The target is a PadR family transcriptional regulator from a Xanthomonadales bacterium: MGLAVIPGTLEMLALKAISLGPEHGFGVLQRIQACSGDVLQVEQGALYPALHRLEAQGWVEASWGISDNNRRAKYYAITAAGQQRLSSEASQWRGLVEATSRVLDSLAETGSMATGATR

The starting antibody Fv, with its heavy (HC) and light (LC) chains each numbered sequentially, is: VH: EVQLVESGAEVKKPGASVKVSCKASGYDFLSYPIHWVRQAPGQRLEWMGWILIKFGITKYSQKFQDRVTITRDTSASTAYMELSSLRSEDTAIYYCARDRDYDPETASEDEYVPLYYWGQGTLVTVSS VL: QSALTQPASVSGSPGQSITISCTGTSSNIGGYDGVSWFQQHPGKAPKLMLYDVSKRPSGVSSRFSGSKSGNTASLTISGLQAEDEADYYCSSPAPDARWVFGGGTKLTVL

A model of the two together, with the target as the first chain:
Amino acid sequence: MGLAVIPGTLEMLALKAISLGPEHGFGVLQRIQACSGDVLQVEQGALYPALHRLEAQGWVEASWGISDNNRRAKYYAITAAGQQRLSSEASQWRGLVEATSRVLDSLAETGSMATGATR
Amino acid sequence: EVQLVESGAEVKKPGASVKVSCKASGYDFLSYPIHWVRQAPGQRLEWMGWILIKFGITKYSQKFQDRVTITRDTSASTAYMELSSLRSEDTAIYYCARDRDYDPETASEDEYVPLYYWGQGTLVTVSS
Amino acid sequence: QSALTQPASVSGSPGQSITISCTGTSSNIGGYDGVSWFQQHPGKAPKLMLYDVSKRPSGVSSRFSGSKSGNTASLTISGLQAEDEADYYCSSPAPDARWVFGGGTKLTVL
């Protein structure tokens, strides 16, 4: 069973996928899913608005090209600003994962164990 | 209004390289890919590759991938095709071509019309 | 083989219909709907006559029609006219946004 993408993370995942090389929208979707080992399920209805927002912010830029289906497709490439945004978002995400994991791993008196545990 | 104007005819010796230019006008050069297609005398059309102008992304025919390089100069609105290690069978007319994103008569934004605009062709002759 | 197979020549009389075949594989014609047909008169660049199997660009006569079945696409020209005498090429998409062409068919109008 696949996992839904956590709200608010899709733009970061799309930026990461695009940073691996320019790609059209459905290819970005496929790349996110493949990179997650097919664990994440990405809906097109969520992805395309996210791509539009990334472009509006100047984090990606777009150009028309040719898809694998010989159709007009919009290709996205990450910008310098997008690279900086990706780096910031990834750092913030990793911090959030660490912090929430500490909460989930907390035990009453073994809370001091978390201060001595490997991190 | 869309025009693709190619460089003039070339005569080359075997083993040399040739670089054909394709100057685009009448549209936003960055917005559309350019294809390169060749045709030996009396022979079939052969697709060589395309370039996505804005990002410089290329795809090449497997036949030519070891010898062809497609580039562009965005400030000059010009695409280039360079074919190296020329042989006599590379004697051909080399065309640049562009897709059309819709037919104005139908006003459909989803319509894709491949290889609609063509340059006039550049004859490259390879002889010893 | 990456080339599409077309007959070397076909002929017809004015007013007749003729059909030109274009045979590929499941990797190109059989797997894609993007088959195109080009007309080329001597000394001229190719002109797109059909795309997406059967669609005509603006300005192309309705005498030109196209179809596909399995790995074979067909161009039919009805009401043959002298001006139709030319070379005809098919093309298809191929994997990874690549393209292949047929060997061409010389149409003679007798």

Every structure and binding effect described here is a computed prediction, not a measurement.

## Step 1: HC 31 and 52

HC S31 grazes target S63 and W64, while HC L52 rests against target Y75. Do HC S31->Q and L52->V compromise predicted binding relative to the starting design, our first reference?

No, they roughly match it, and the reference stays. HC Q31 only brushes the target, V52 still meets target Y75, and HC P33 gains contact with target W64. A smaller hydrophobic side chain seems sufficient at HC 52.

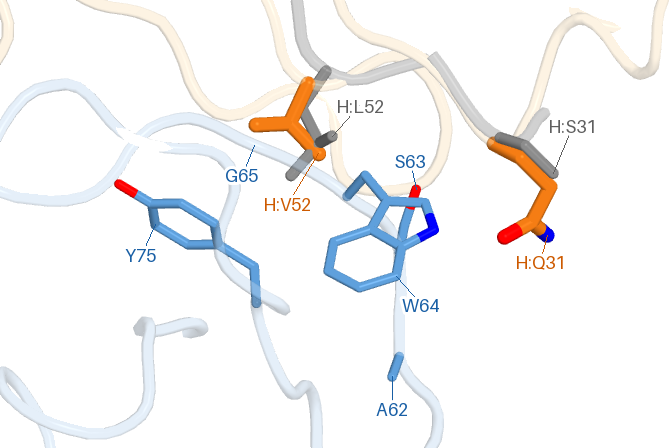
HC L52->V and S31->Q beside target A62, S63, W64, G65 and Y75, with old side chains gray, new ones orange and target residues blue. Dashes in these pictures mark polar contacts in a single prediction; the discussion ignores those that don't recur across predictions.

## Step 2: LC 57

LC P57, in CDR-L2, has no lasting contact with the target. Could you tell whether LC P57->A loses or gains affinity?

Neither is predicted, so the edit is left behind. Alanine makes no lasting contact either, probably because this position lies outside the interface.

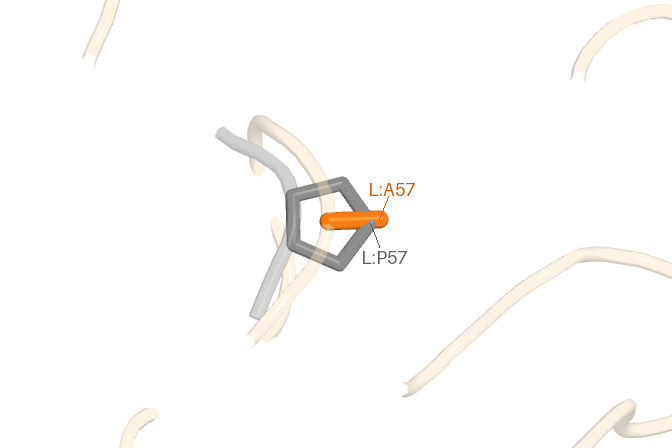
LC P57->A, with the old binder overlaid on the new pose and no target residue near enough to draw.

## Step 3: HC 50 and 109

HC W50 lies against target I66, and HC E109 has a backbone hydrogen bond with target R72. Are HC W50->M and E109->T predicted to strengthen or weaken binding?

They are predicted to weaken it and are dropped. The variant cannot be placed reliably on the target, so its contacts are unknown. Methionine may cover target I66 less well than a broad ring does, but either edit could be responsible.

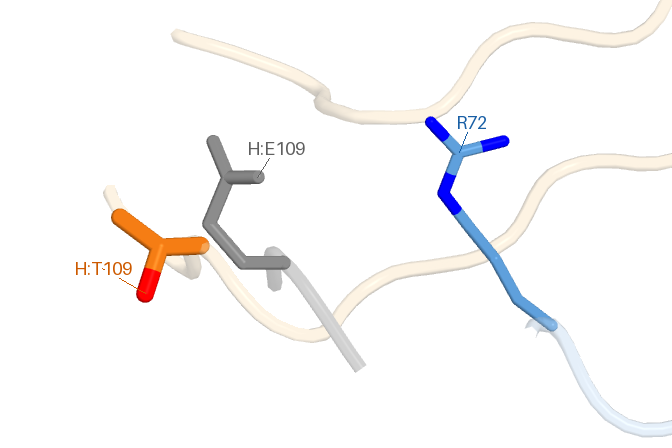
HC E109->T beside target R72.

## Step 4: HC 55 and 110

HC F55 nestles among target P22, E61, A62, S63, Y75, Y76 and A77, whereas HC D110 just brushes target R71. Suppose HC F55->H and D110->W are introduced: what happens to binding?

It is expected to weaken, and the reference stands. No dependable pose emerges. The more polar histidine may suit that partly hydrophobic patch poorly, though the bulky tryptophan could also explain the loss.

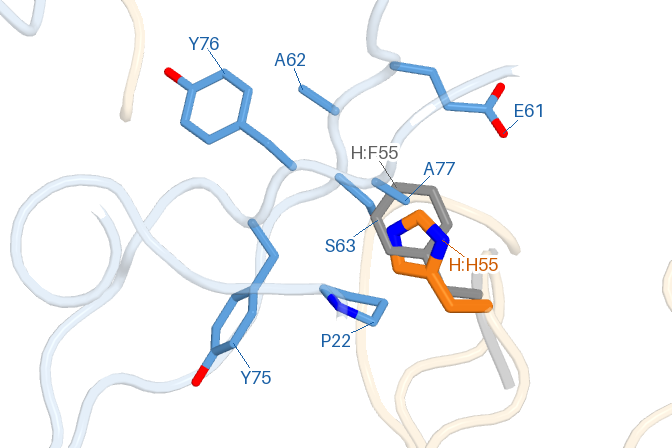
HC F55->H overlaid on the earlier pose, with target P22, E61, A62, S63, Y75, Y76 and A77.

## Step 5: HC 30 and 54

HC L30 skims target S63. HC K54 lies along target E61 and S63 and hydrogen-bonds to the backbone of A62. Can you tell whether binding gets worse or better with HC L30->R and K54->R?

Worse, according to the prediction, so neither is kept. The pose is uncertain. Two arginines might crowd the same target strand, but their effects cannot be separated here.

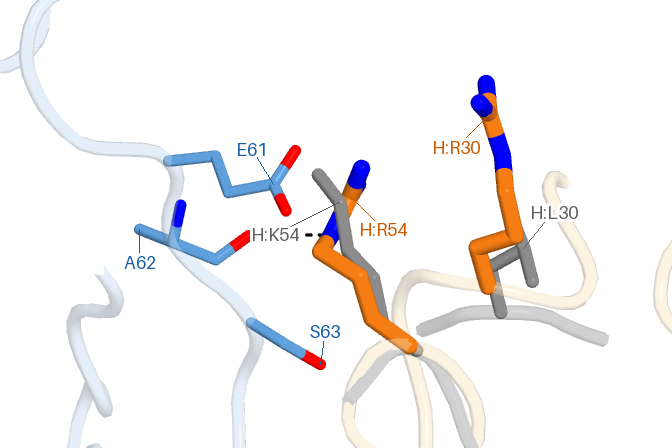
HC K54->R and L30->R beside target E61, A62 and S63.

## Step 6: HC 110

HC D110 makes only glancing contact with target R71. Does HC D110->Y compromise predicted binding?

Yes, it does, and aspartate stays. There is no trustworthy pose to inspect, but both variants with an aromatic residue here fare worse. A small acidic side chain may better suit the loop or the nearby target arginines. HC F55->H therefore cannot be assumed to explain step 4.

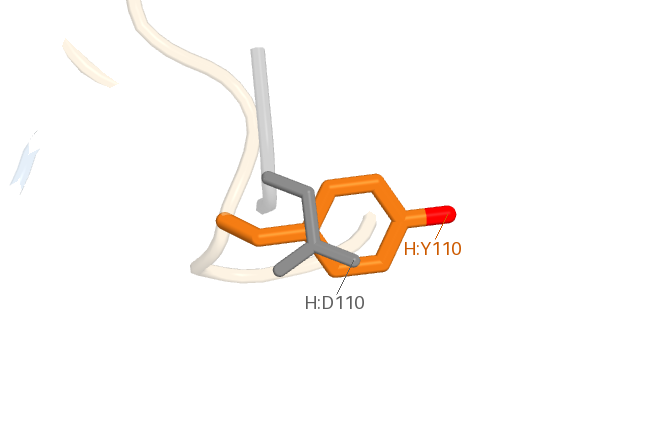
HC D110->Y, with no target residue near enough to draw.

## Step 7: HC 57 and 101

HC I57 touches target P22, and HC D101 lies against target R72, forming a salt bridge. Would you say that HC I57->V with D101->N loses or gains affinity?

Computed affinity is about the same, and the reference is unchanged. Valine keeps the target P22 contact, while neutral asparagine loses the bridge and hardly reaches target R72. The bridge may matter little, or the edits may offset each other.

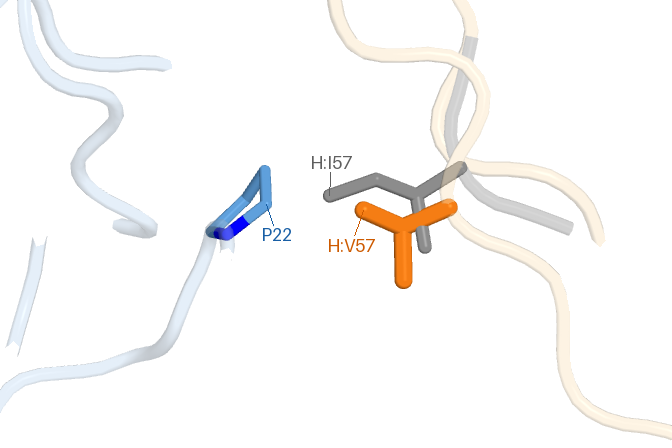
HC I57->V beside target P22.

## Step 8: HC 54 and LC 96

HC K54 engages target E61, A62 and S63, while LC D96 sits near the similarly charged target D68. Are HC K54->R and LC D96->S predicted to strengthen or weaken binding?

Neither: predicted binding holds about level, and the pair is not adopted. Arginine preserves lysine's contacts and adds a salt bridge to target E61, and serine removes the like-charge pairing. Elsewhere, LC Y32 gains contact with target N70, but HC D101 loses its bridge to target R72. Gains and losses may cancel. Since HC R54 is tolerated here, suspicion for step 5 shifts toward HC L30->R.

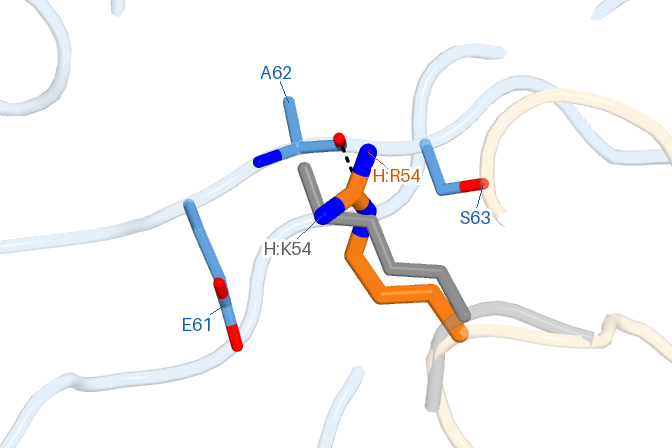
HC K54->R beside target E61, A62 and S63.

## Step 9: HC 102 and LC 97

HC Y102 has no persistent target contact, and LC A97 lightly touches target I66, S67 and D68. Suppose HC Y102->F and LC A97->G are introduced: how does binding respond?

It is predicted to improve, and this variant becomes the reference. HC F102 makes a backbone hydrogen bond with target R72. LC G97 bonds backbone to backbone with target D68 and also makes a backbone hydrogen bond with target N70. Glycine's flexibility and the loss of tyrosine's hydroxyl may let both binder loops settle closer, though neither edit can claim the credit alone.

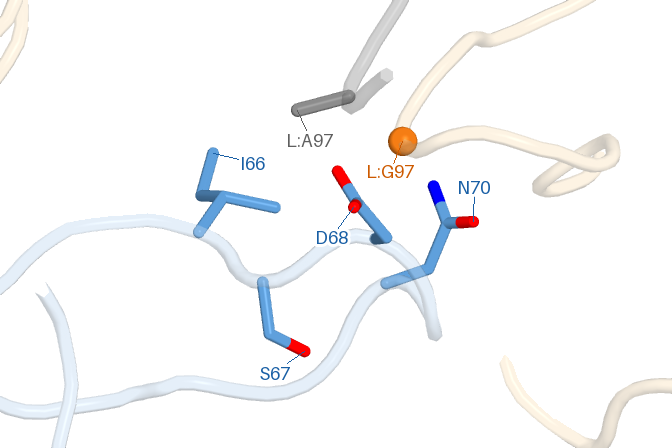
LC A97->G beside target I66, S67, D68 and N70.

## Step 10: HC 57

HC I57 now rests on target P22 and Y75. Can you tell whether binding gets worse or better with HC I57->V alone?

Better, the prediction says, and the edit joins the reference. Valine keeps the same partners. Elsewhere, HC P104 meets target R72, HC A107 gains a backbone hydrogen bond with it, and HC E109 forms a salt bridge with target R71, while LC G97 loses its bond to target N70. The shorter side chain may let CDR-H3 seat differently. In step 7, the accompanying edit or the earlier loop sequences may have masked this benefit.

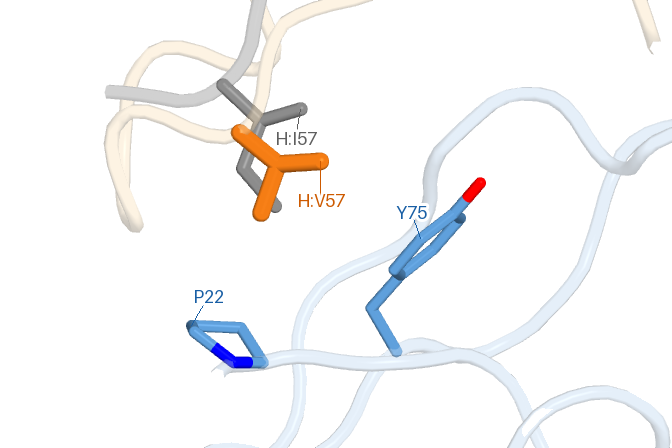
HC I57->V beside target P22 and Y75.

## Step 11: HC 30

HC L30 still only skims target S63. Does HC L30->T compromise predicted binding relative to the reference?

Yes, so leucine is retained. Threonine skims the same residue, but HC L52 loses contact with target G65, HC F102 leaves target W64, and HC D101 loses a backbone hydrogen bond with target R72. Leucine may support the neighboring binder loops, which would also fit step 5.

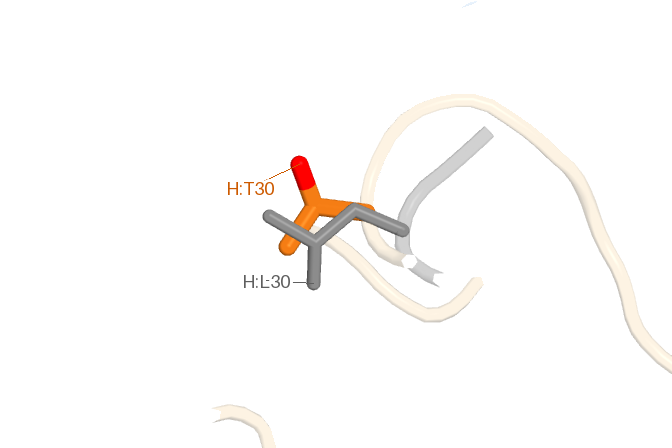
HC L30->T, with no target residue close enough to show.

## Step 12: HC 104

HC P104 sits against target W64 and R72. Could you say whether HC P104->I loses or gains affinity?

It loses a great deal of predicted affinity and is discarded. Isoleucine finds no stable contact, and the pose shifts. HC P33 leaves target I66, and the hydrogen bonds from HC K54 to target A62 and from HC D101 to target R72 disappear. Proline's rigid ring probably holds CDR-H3 in a shape on which the wider interface depends.

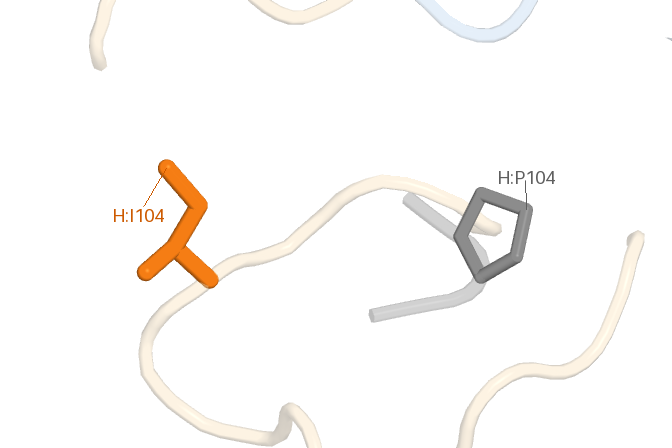
HC P104->I, with the old binder overlaid on the new pose and no target residue near enough to draw.

## Step 13: HC 57 and LC 94

HC V57 contacts target P22 and Y75, and LC A94 grazes target N70. Are HC V57->G and LC A94->Y predicted to strengthen or weaken binding?

They are predicted to weaken it sharply, so the reference stands. No reliable pose is found. Glycine removes a hydrophobic side chain, and tyrosine may crowd the target loop; either or both could be the cause.

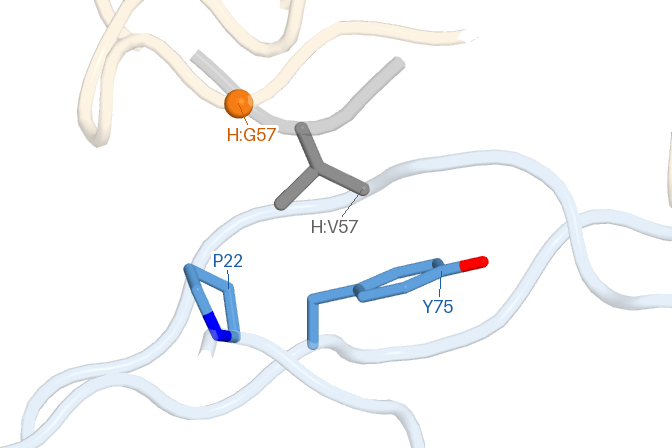
HC V57->G beside target P22 and Y75.

## Step 14: HC 114 and LC 96

HC P114 has no sustained target contact, while LC D96 now hydrogen-bonds backbone to backbone with target D68. Suppose HC P114->T and LC D96->G are introduced: what happens to binding?

It is predicted to improve greatly, and both edits enter the reference. HC T114 also stays clear of the target, and LC G96 keeps the backbone bond without a negative charge. HC D99 gains a salt bridge to target R72, and HC P104 a backbone hydrogen bond with target W64. Against that, HC R100 brings a like charge near target R72, HC D101 loses its bond there, and HC F102 leaves target G65 and I66.

Greater backbone freedom may let the loops rearrange, though the edits are not tested separately. Charge removal may not be the whole story, since the variant with LC S96 shows no predicted gain.

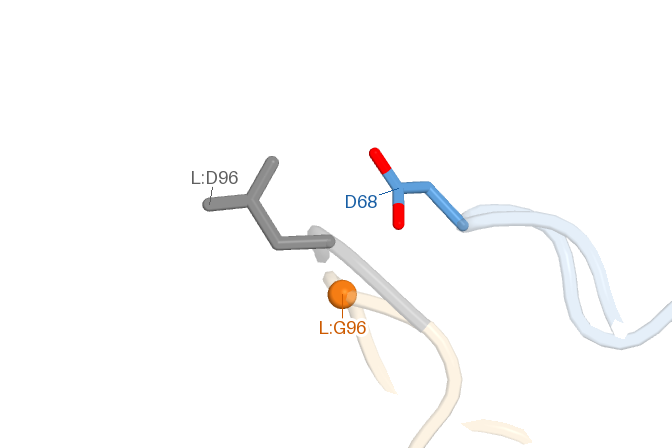
LC D96->G beside target D68.

## The resulting design

The best design overall is predicted to bind far better than the start. It carries HC I57->V, Y102->F and P114->T with LC D96->G and A97->G.

Its sequence is: VH: EVQLVESGAEVKKPGASVKVSCKASGYDFLSYPIHWVRQAPGQRLEWMGWILIKFGVTKYSQKFQDRVTITRDTSASTAYMELSSLRSEDTAIYYCARDRDFDPETASEDEYVTLYYWGQGTLVTVSS VL: QSALTQPASVSGSPGQSITISCTGTSSNIGGYDGVSWFQQHPGKAPKLMLYDVSKRPSGVSSRFSGSKSGNTASLTISGLQAEDEADYYCSSPAPGGRWVFGGGTKLTVL

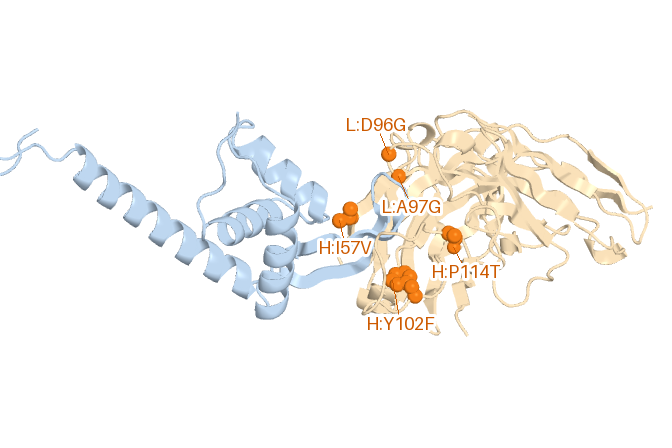
The whole final complex, with the target pale blue, the binder pale orange and side chains that differ from the start as orange spheres.

What does this target want from a binder? Along its strands, the predictions favor hydrophobic cover: HC P33, HC W50 and LC W99 on target I66, HC L52 on target Y75, and aromatic HC F55 between target P22, E61–S63 and Y75–A77. A compact valine suits HC 57, and a long basic side chain at HC 54 complements target E61.

In CDR-H3, they favor HC F102 and a rigid P104 beside target W64, acidic HC D99 near target R72, and hydrogen bonds from HC D110–V113 to target N70–R72. Glycines at LC 96 and 97 meet the backbone of target D68, though each arrives with an HC edit, T114 and F102 respectively, and shares the credit.

The predictions most clearly disfavor isoleucine at HC 104, threonine at HC 30 and tyrosine at HC 110. Paired edits also suggest caution about replacing HC W50 or F55, stripping HC 57 to glycine, or enlarging LC A94. Even a residue that hardly touches the target can matter, probably by positioning those that do.